# Shaping a minibinder for a DUF4446 protein

The target is a DUF4446 domain-containing protein from the Parcubacteria group.

Target sequence: MGIFKREKPAEVSSKELVRRVLELEAKLEQTNEELNGLKKHMQGALSRVGITRFNPFREIGGDQSFSIALLDDRRNGVVITSYYGREHRIYAKAIQNGVSEHELTEEEKEAVNQAIGKAK

Starting binder: GDEDEALLEALNEEYEFDSDDDDDDDDDKKQFELMFKIMIKIAKAASNGKNEEALELLMELVNLPKDGGMKESAEALQSVPKILLNQ

Predicted complex (target, then binder):
Amino acid sequence: MGIFKREKPAEVSSKELVRRVLELEAKLEQTNEELNGLKKHMQGALSRVGITRFNPFREIGGDQSFSIALLDDRRNGVVITSYYGREHRIYAKAIQNGVSEHELTEEEKEAVNQAIGKAK
Amino acid sequence: GDEDEALLEALNEEYEFDSDDDDDDDDDKKQFELMFKIMIKIAKAASNGKNEEALELLMELVNLPKDGGMKESAEALQSVPKILLNQ
């Protein structure tokens, strides 16, 4: 369909306006359906969560470090670890099919296993 | 569930950050605090079954600027949308 950027107002008939409105409504409906499909796919992606709290240093305070696993039903996602101590650091490792290319700490493995075992 | 929410609330209450450290101009400390707060919100939303909210917050975390010692973690975070969308 060739749509020009500008129109001659006096030459646009009521039939042409109705046709254009119907066409725009159809395109909007199609776009909304595609957006909703993507949203549903991504919303299912964060259905599984696991959380483990730990203290890598036993000097002061309680367990203030933690690992969070966020996985979809295919066991894809991420594990994120926040360290509280002499340094404040955040680490993230990608998870594909329940495994990572990087070695997981025991706390990260526990968080991932919790996420895998939780039903939505 | 309820146990996860109590754990997350305890973590949020135990973490205190000094926001008056302007002389260092240390963006790493400010970035850590922001990422930590977002991580807690993600975990709370996901634990309560608010998957749309958790996804929006995760995307916010993914889009934050990350430099220096966060480079490897930034790469892992940036791969998450592709992994979740790949069937």

All structures and outcomes here are computed rather than measured, so real binding may differ.

## Facing the target's strands

Trial 1 takes the starting binder as its template, with proline in place of Ala10, arginine in place of Met39 and isoleucine in place of Ala46. Both alanines only graze the target, while Met39 rests against target Phe66, Ile80 and Ile90. Claim: this variant is predicted to bind better. Agree or disagree?

Prediction: Disagree; it binds far worse. No reliable bound structure emerges. A charge in a greasy patch and a proline in a helix are both plausible causes.

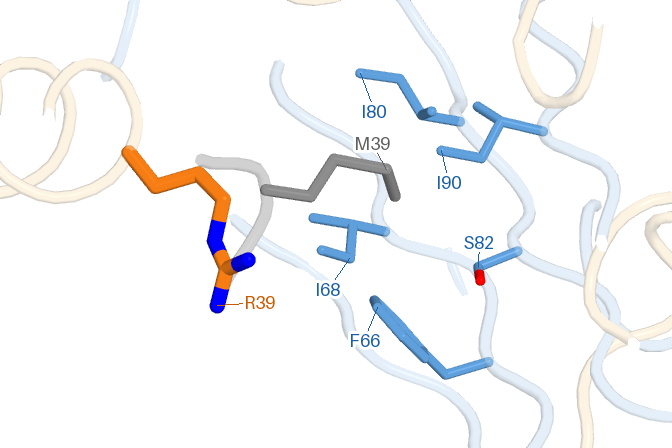
Arginine (orange) in place of Met39 (gray), overlaid on the template's pose beside target Phe66, Ile80 and Ile90 (blue). Here and below, any dashes link polar atoms that lie close in one sampled model; the discussion ignores those that don't recur across predictions.

Trial 2 puts glutamine in place of Leu7, histidine in place of Phe32 and valine in place of Ser73. Leu7 touches target Ile51 and Arg53, Phe32 meets target His88, Arg89 and Ile90, and Ser73 hydrogen-bonds to the target backbone at Ile90 and Ala92. What does this do to binding?

Prediction: It weakens binding greatly. The binder's placement becomes uncertain, perhaps because two hydrophobic contacts turn polar and valine lacks serine's hydroxyl.

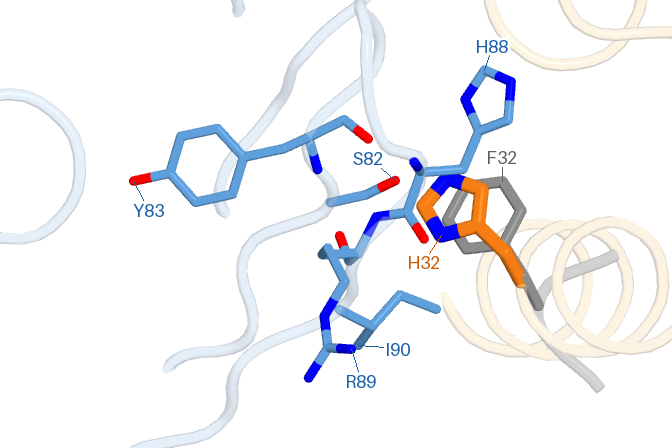
Histidine in place of Phe32, overlaid near target His88, Arg89 and Ile90.

Trial 3 puts methionine in place of Glu72, which has no stable target contact, and leucine in place of Asn86, which brushes target Arg74. Is this likely to strengthen binding?

Prediction: No, it probably weakens it sharply. No dependable pose is found, and the sparse original contacts do not explain why.

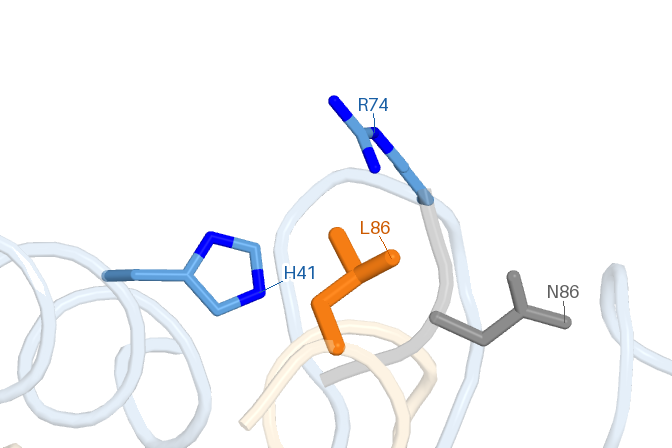
Leucine in place of Asn86, overlaid near target His41 and Arg74.

Trial 4 puts glutamate in place of Tyr15, aspartate in place of Ser73 and isoleucine in place of Leu85. Tyr15 touches target Tyr84, Ser73 bonds to the target backbone, and Leu85 meets target His41 and Met42. So does binding go down?

Prediction: Yes, it drops steeply. The binder cannot be placed with confidence. Aspartate cannot donate a hydrogen bond as serine does, which may matter, though Ser73 has not changed alone.

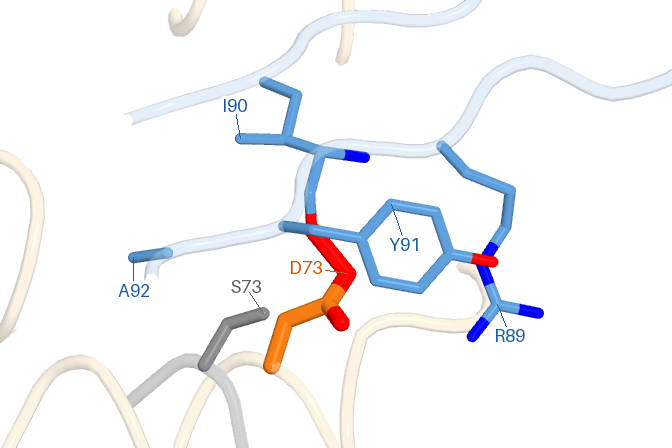
Aspartate in place of Ser73, with target Ile90, Tyr91 and Ala92.

## Helix 3 and its neighbours

Trial 5 puts isoleucine in place of Ala43, lysine in place of Asn51 and leucine in place of Glu52. Ala43 touches target Ile68, Asn51 skims target Gln43, Leu46 and Ser47, and Glu52 meets target Gln43. Claim: this variant is predicted to beat the template. Agree or disagree?

Prediction: Disagree; it binds worse. Lys51 lies against target Leu46 and Ser47, Leu52 adds target Lys39, and Ile43 still meets target Ile68. Isoleucine may crowd a space suited to alanine, but the contacts show no clear cause.

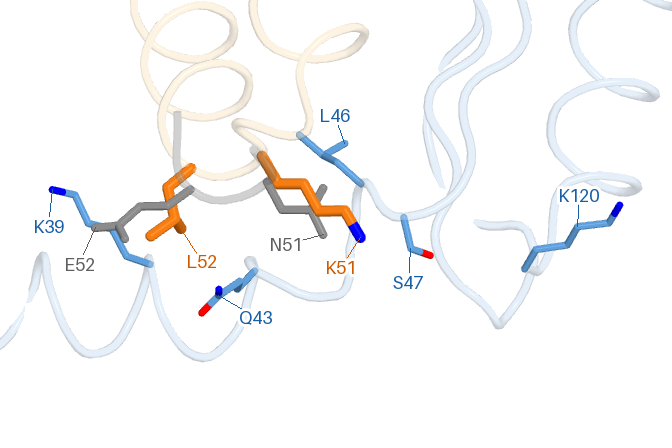
Lysine in place of Asn51 and leucine in place of Glu52, with target Lys39, Gln43, Leu46 and Ser47.

Trial 6 puts serine in place of Val80, which touches target Val78, and asparagine in place of Leu84, which contacts target His41, Leu46 and Asp72. What happens to binding?

Prediction: It weakens severely. No convincing complex forms, suggesting that this end of helix 4 depends on hydrophobic side chains.

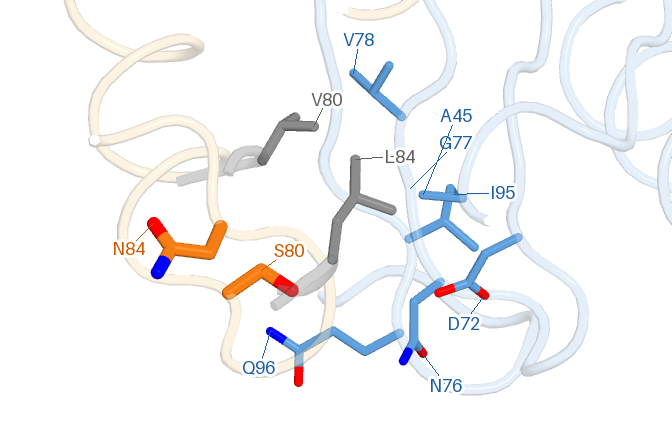
Serine in place of Val80 and asparagine in place of Leu84, overlaid near target Asp72 and Val78.

Trial 7, still on the starting binder, puts alanine in place of Tyr15 and threonine in place of Met39. Tyr15 leans on target Tyr84, and Met39 on target Phe66, Ile80 and Ile90. Is this likely to strengthen binding?

Prediction: Yes, likely, and the variant becomes the template. Thr39 keeps target Phe66 and Ile80. Ala15 still touches target Tyr84, which gains contact with binder Phe17 and a backbone hydrogen bond with binder Glu16. Smaller side chains may let that loop settle closer, though neither change can be credited alone.

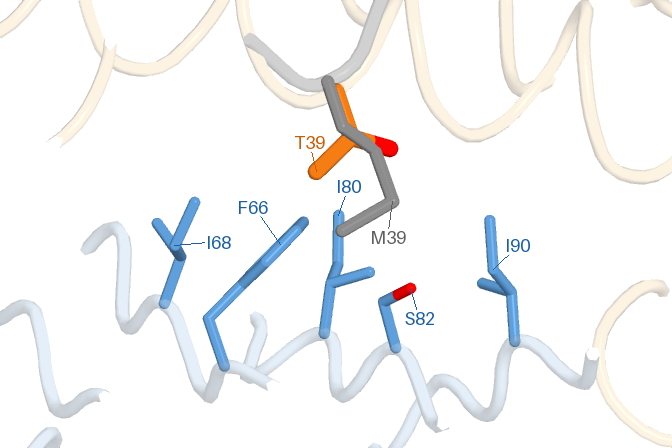
Threonine in place of Met39, with target Phe66, Ile80 and Ile90.

Trial 8 puts methionine in place of Pro65, a helix 3 residue with no lasting target contact. If I introduce this change, does binding go down?

Prediction: No, it goes up, and Met65 joins the template. It reaches target Ile90, and helix 4 gains packing, although binder Phe17, Ile42 and Leu58 lose some. A flexible hydrophobic chain probably suits this patch, and removing proline may steady the helix.

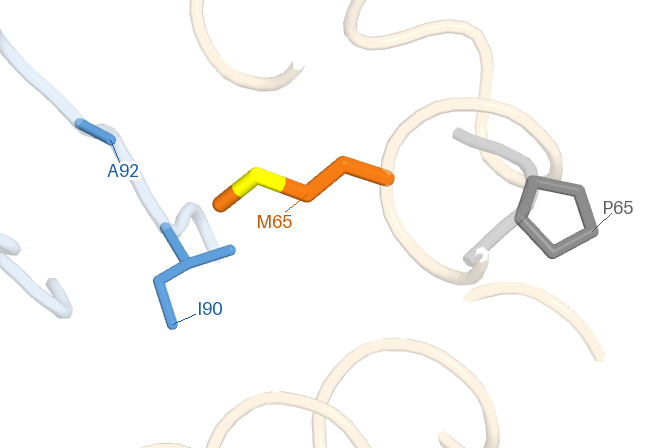
Methionine in place of Pro65, with the old binder overlaid, near target Ile90 and Ala92.

Trial 9 puts tryptophan in place of Ser47, methionine in place of Asn51 and threonine in place of Ile83. Binder Ser47 grazes target Val49, Asn51 hydrogen-bonds to the backbone of target Gln43, and Ile83 touches target Asn76 and Gln96. Claim: predicted binding improves. Agree or disagree?

Prediction: Disagree; it binds worse. Trp47 meets target Val49 and Met51 spreads across target Met42, Gln43, Ala45 and Leu46, but the hydrogen bond disappears, and binder Asp4, Thr83 and Leu84 lose contacts. The added bulk may shift the binder.

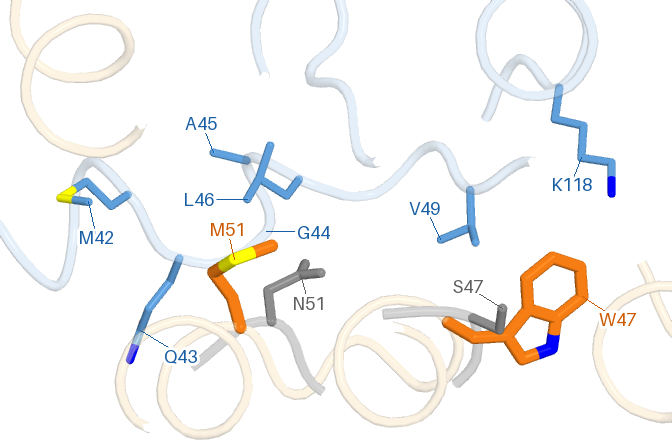
Tryptophan in place of Ser47 and methionine in place of Asn51, with target Gln43, Leu46 and Val49.

## The loops and the helices beside them

Trial 10 puts serine in place of Asp18, which touches target Tyr84, and asparagine in place of Gln87, which hydrogen-bonds to target Arg74 and Asn76. What does this do to binding?

Prediction: Nothing notable; binding holds steady and the template stays. Ser18 loses contact, while Asn87 holds target Arg74 through a backbone hydrogen bond. These loop contacts seem to contribute little.

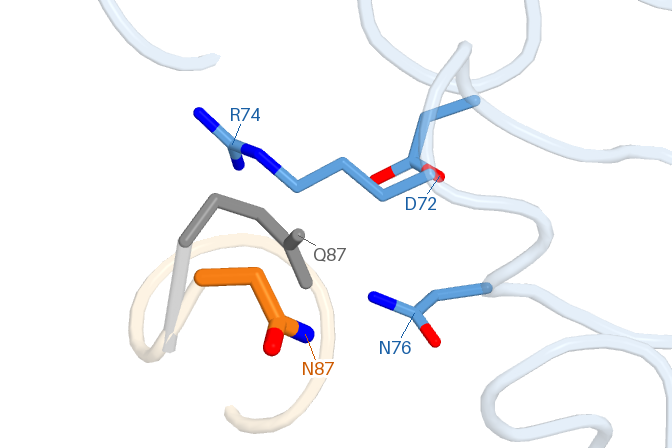
Asparagine in place of Gln87, with target Arg74 and Asn76.

Trial 11 puts aspartate in place of Met70, a loop residue resting on target Ile90. Is this likely to strengthen binding?

Prediction: No, it is probably neutral, and is not kept. Asp70 touches target Tyr91 instead. The position may be exposed enough to tolerate charge.

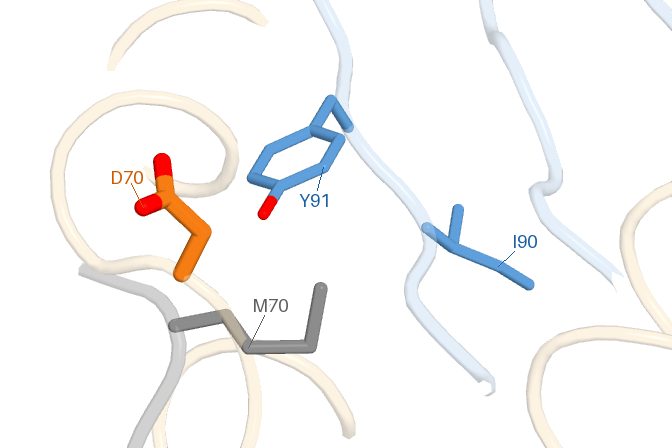
Aspartate in place of Met70, with target Ile90 and Tyr91.

Trial 12 puts glutamate in place of Asp4, serine in place of Ile40 and proline in place of Met65. The old residues touch target Ile51, Phe66 and Ile90, respectively. So does binding go down?

Prediction: Yes, it drops heavily. None of the replacements holds a contact, and helix 1 loses packing against target Ile51 and Arg53. Undoing Met65 probably contributes, as may losing hydrophobic Ile40.

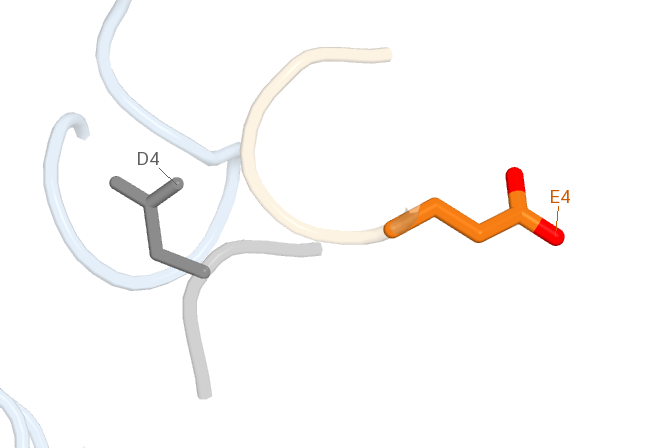
Glutamate in place of Asp4, with the old binder overlaid and no target residue near enough to draw.

Trial 13 puts valine in place of Leu8, arginine in place of Phe32 and phenylalanine in place of Met70. Leu8 touches target Ile51, Phe32 meets target Tyr84, His88 and Arg89, and Met70 contacts target Ile90. Claim: this is a better predicted binder. Agree or disagree?

Prediction: Disagree; it binds far worse. Val8 loses contact as helix 1 loosens, Arg32 lies against target Glu87 and His88, and Phe70 hardly reaches target Ile90. Since position 70 tolerates aspartate, the other changes look more suspect, though a bulky ring there could also interfere.

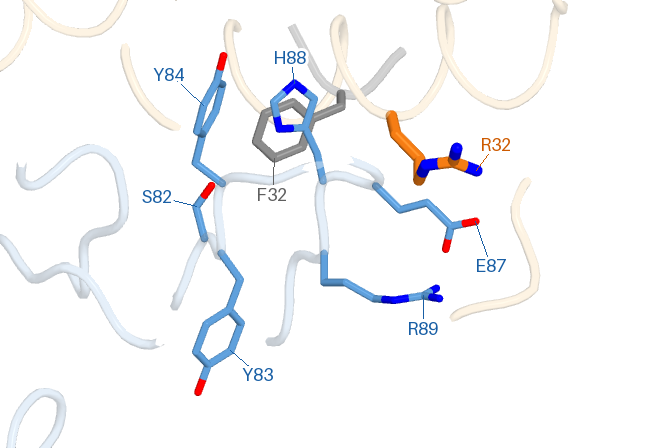
Arginine in place of Phe32, with target Tyr84, Glu87 and His88.

Trial 14 puts asparagine in place of Ile42, which now only brushes target Leu70. What does this do to binding?

Prediction: It weakens binding drastically, leaving no trustworthy pose. So faint a contact cannot explain that; Ile42 may instead support the binder's own hydrophobic core.

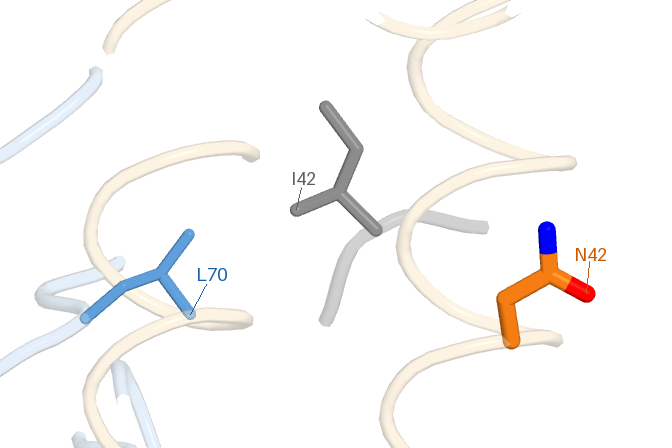
Asparagine in place of Ile42, overlaid near target Leu70.

Trial 15 puts asparagine in place of Gln87 alone, shortening the side chain that bonds to target Arg74 and Asn76. Is this likely to strengthen binding?

Prediction: No, probably neutral, so the template stands. Asn87 merely grazes target Arg74, suggesting that those terminal hydrogen bonds are dispensable.

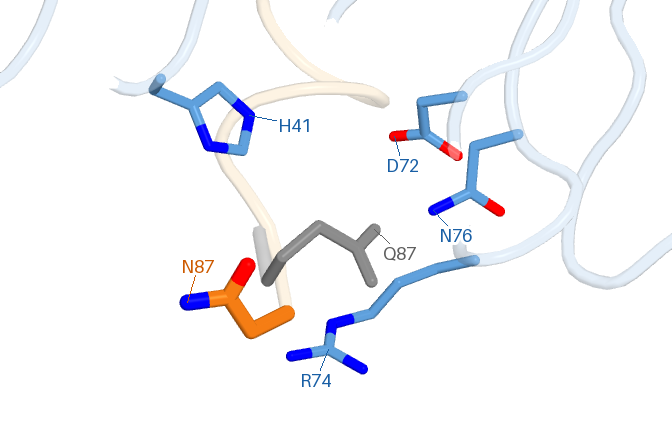
Asparagine in place of Gln87, with target His41, Arg74 and Asn76.

## Along helix 2 and the interface rim

Trial 16 puts tyrosine in place of Phe36, arginine in place of Ile83 and asparagine in place of Gln87. Phe36 touches target Phe66, Ile83 meets target Asn76 and Gln96, and Gln87 bonds to target Arg74 and Asn76. If I introduce all three, does binding go down?

Prediction: No, it goes up, and all three enter the template. Tyr36 keeps target Phe66 and adds a hydrogen bond to the backbone of target Gln64. Arg83 retains target Asn76, and Asn87 skims target His41. Asn87 alone looks neutral, so the new hydroxyl is an appealing explanation, but Arg83 may contribute.

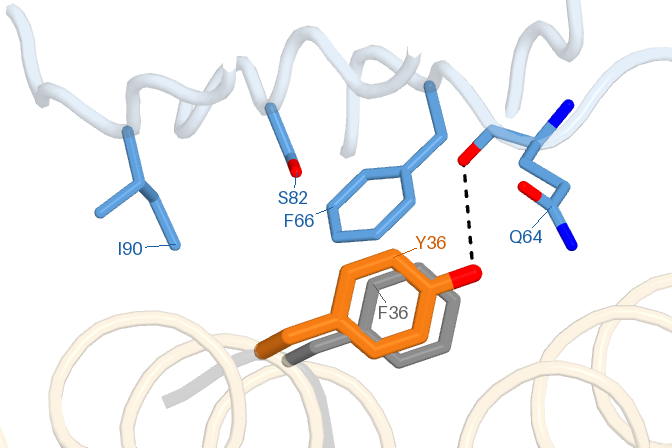
Tyrosine in place of Phe36, with target Gln64 and Phe66.

Trial 17 puts valine in place of Ala46, which touches target Leu46, and histidine in place of Asn51, which lightly brushes that residue and its neighbours. Claim: this variant is predicted to outdo the template. Agree or disagree?

Prediction: Disagree; it is about equal and is set aside. Val46 adds target Ser47, Val49 and Leu70, and His51 bonds to the backbone of target Leu46. Contacts lost by binder Ile40, Glu52 and Leu55 may cancel those gains.

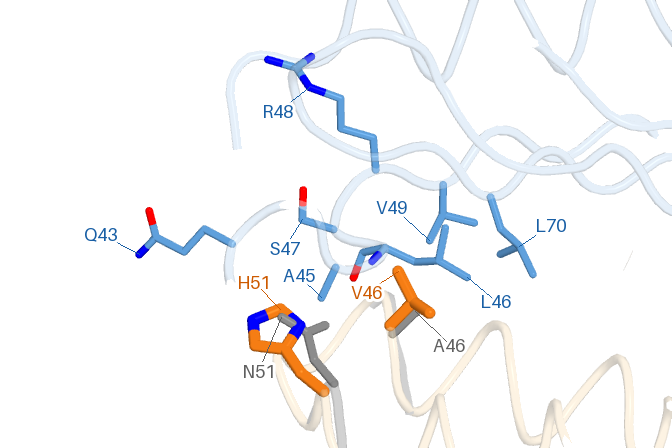
Valine in place of Ala46 and histidine in place of Asn51, with target Leu46, Ser47, Val49 and Leu70.

Trial 18 puts lysine in place of Asp4 and leucine in place of Ser47. Asp4 touches target Ile51 and forms a salt bridge with target Lys118, while binder Ser47 grazes target Val49. What happens to binding?

Prediction: Nothing notable, and neither change is kept. Lys4 loses both partners, Leu47 settles against target Val49, and helix 1 trades some packing for backbone hydrogen bonds with target Arg53. The salt bridge appears replaceable.

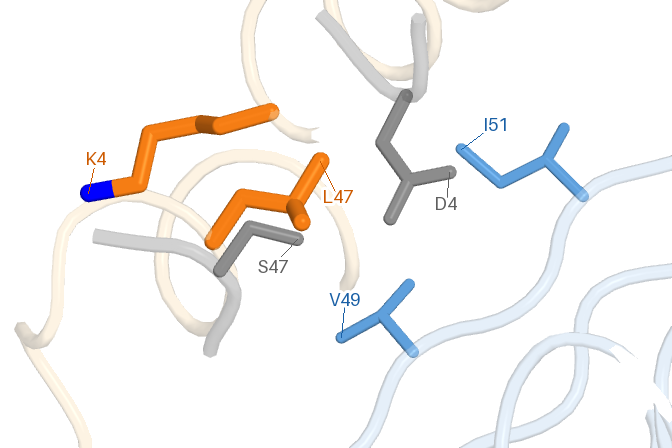
Lysine in place of Asp4 and leucine in place of Ser47, with the old binder overlaid, near target Val49 and Ile51.

Trial 19 puts methionine in place of Ala15 and isoleucine in place of Lys29. Neither old residue holds a target contact in this template. Is this likely to strengthen binding?

Prediction: No, probably neutral, and the template remains. Met15 reaches target Tyr84 and Ile29 meets target His88, but binder Phe17 lets go of that tyrosine, so one contact may simply replace another.

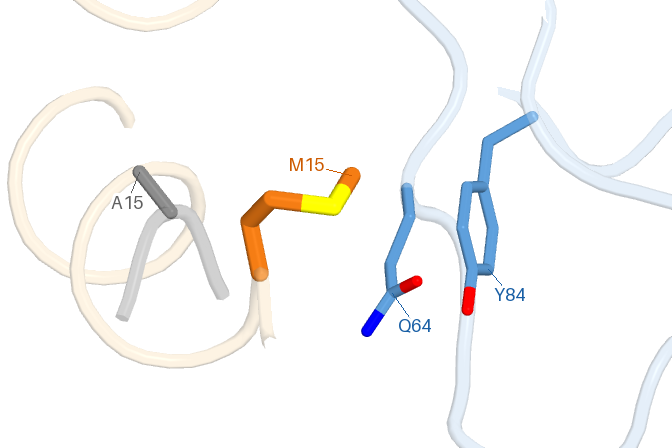
Methionine in place of Ala15, with target Gln64 and Tyr84.

## The whole interface

The best design comes from trial 16 and is predicted to bind far better than the start, with a confidently modelled interface. It carries Ala15, Tyr36, Thr39, Met65, Arg83 and Asn87.

Final binder: GDEDEALLEALNEEAEFDSDDDDDDDDDKKQFELMYKITIKIAKAASNGKNEEALELLMELVNLMKDGGMKESAEALQSVPKRLLNN

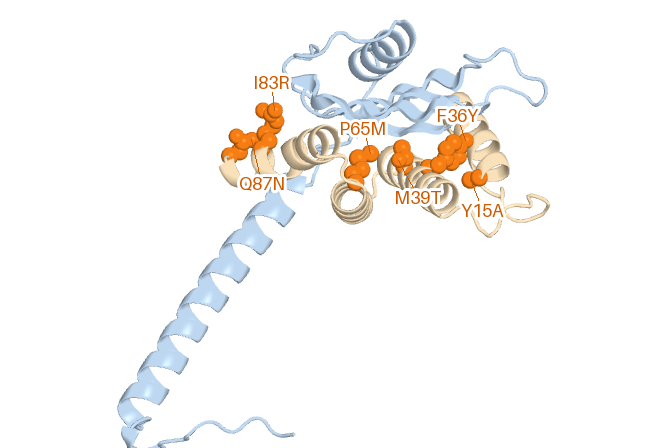
The final complex, with the target pale blue, the binder pale orange and side chains that differ from the start as orange spheres.

The predictions favor hydrophobic cover over the target's strands, especially its Phe66, Ile80 and Ile90. On the binder, that means aromatic Phe32 and Tyr36, compact Thr39, and nonpolar Met35, Ile40, Met65 and Leu77. Only Met65 has a benefit shown in isolation. Hydroxyls at binder positions 36 and 73 add hydrogen bonds to the target backbone.

Around that centre, the predictions favor keeping binder Leu7, Leu8 and Leu11 along target Ile51 and Arg53, and binder Val80 and Leu84 near the target's stretch from His41 to Leu46. Binder Ile42 is best kept too, despite its slight contact. Binder positions 4, 15, 70 and 87 each accept some substitutions.

Although the evidence comes mostly from combined changes, the predictions argue against charge at binder positions 32, 39 and 73, proline within helices, and small polar residues at 40, 42, 80 and 84. Extra bulk at the rim adds contacts here without improving predicted binding.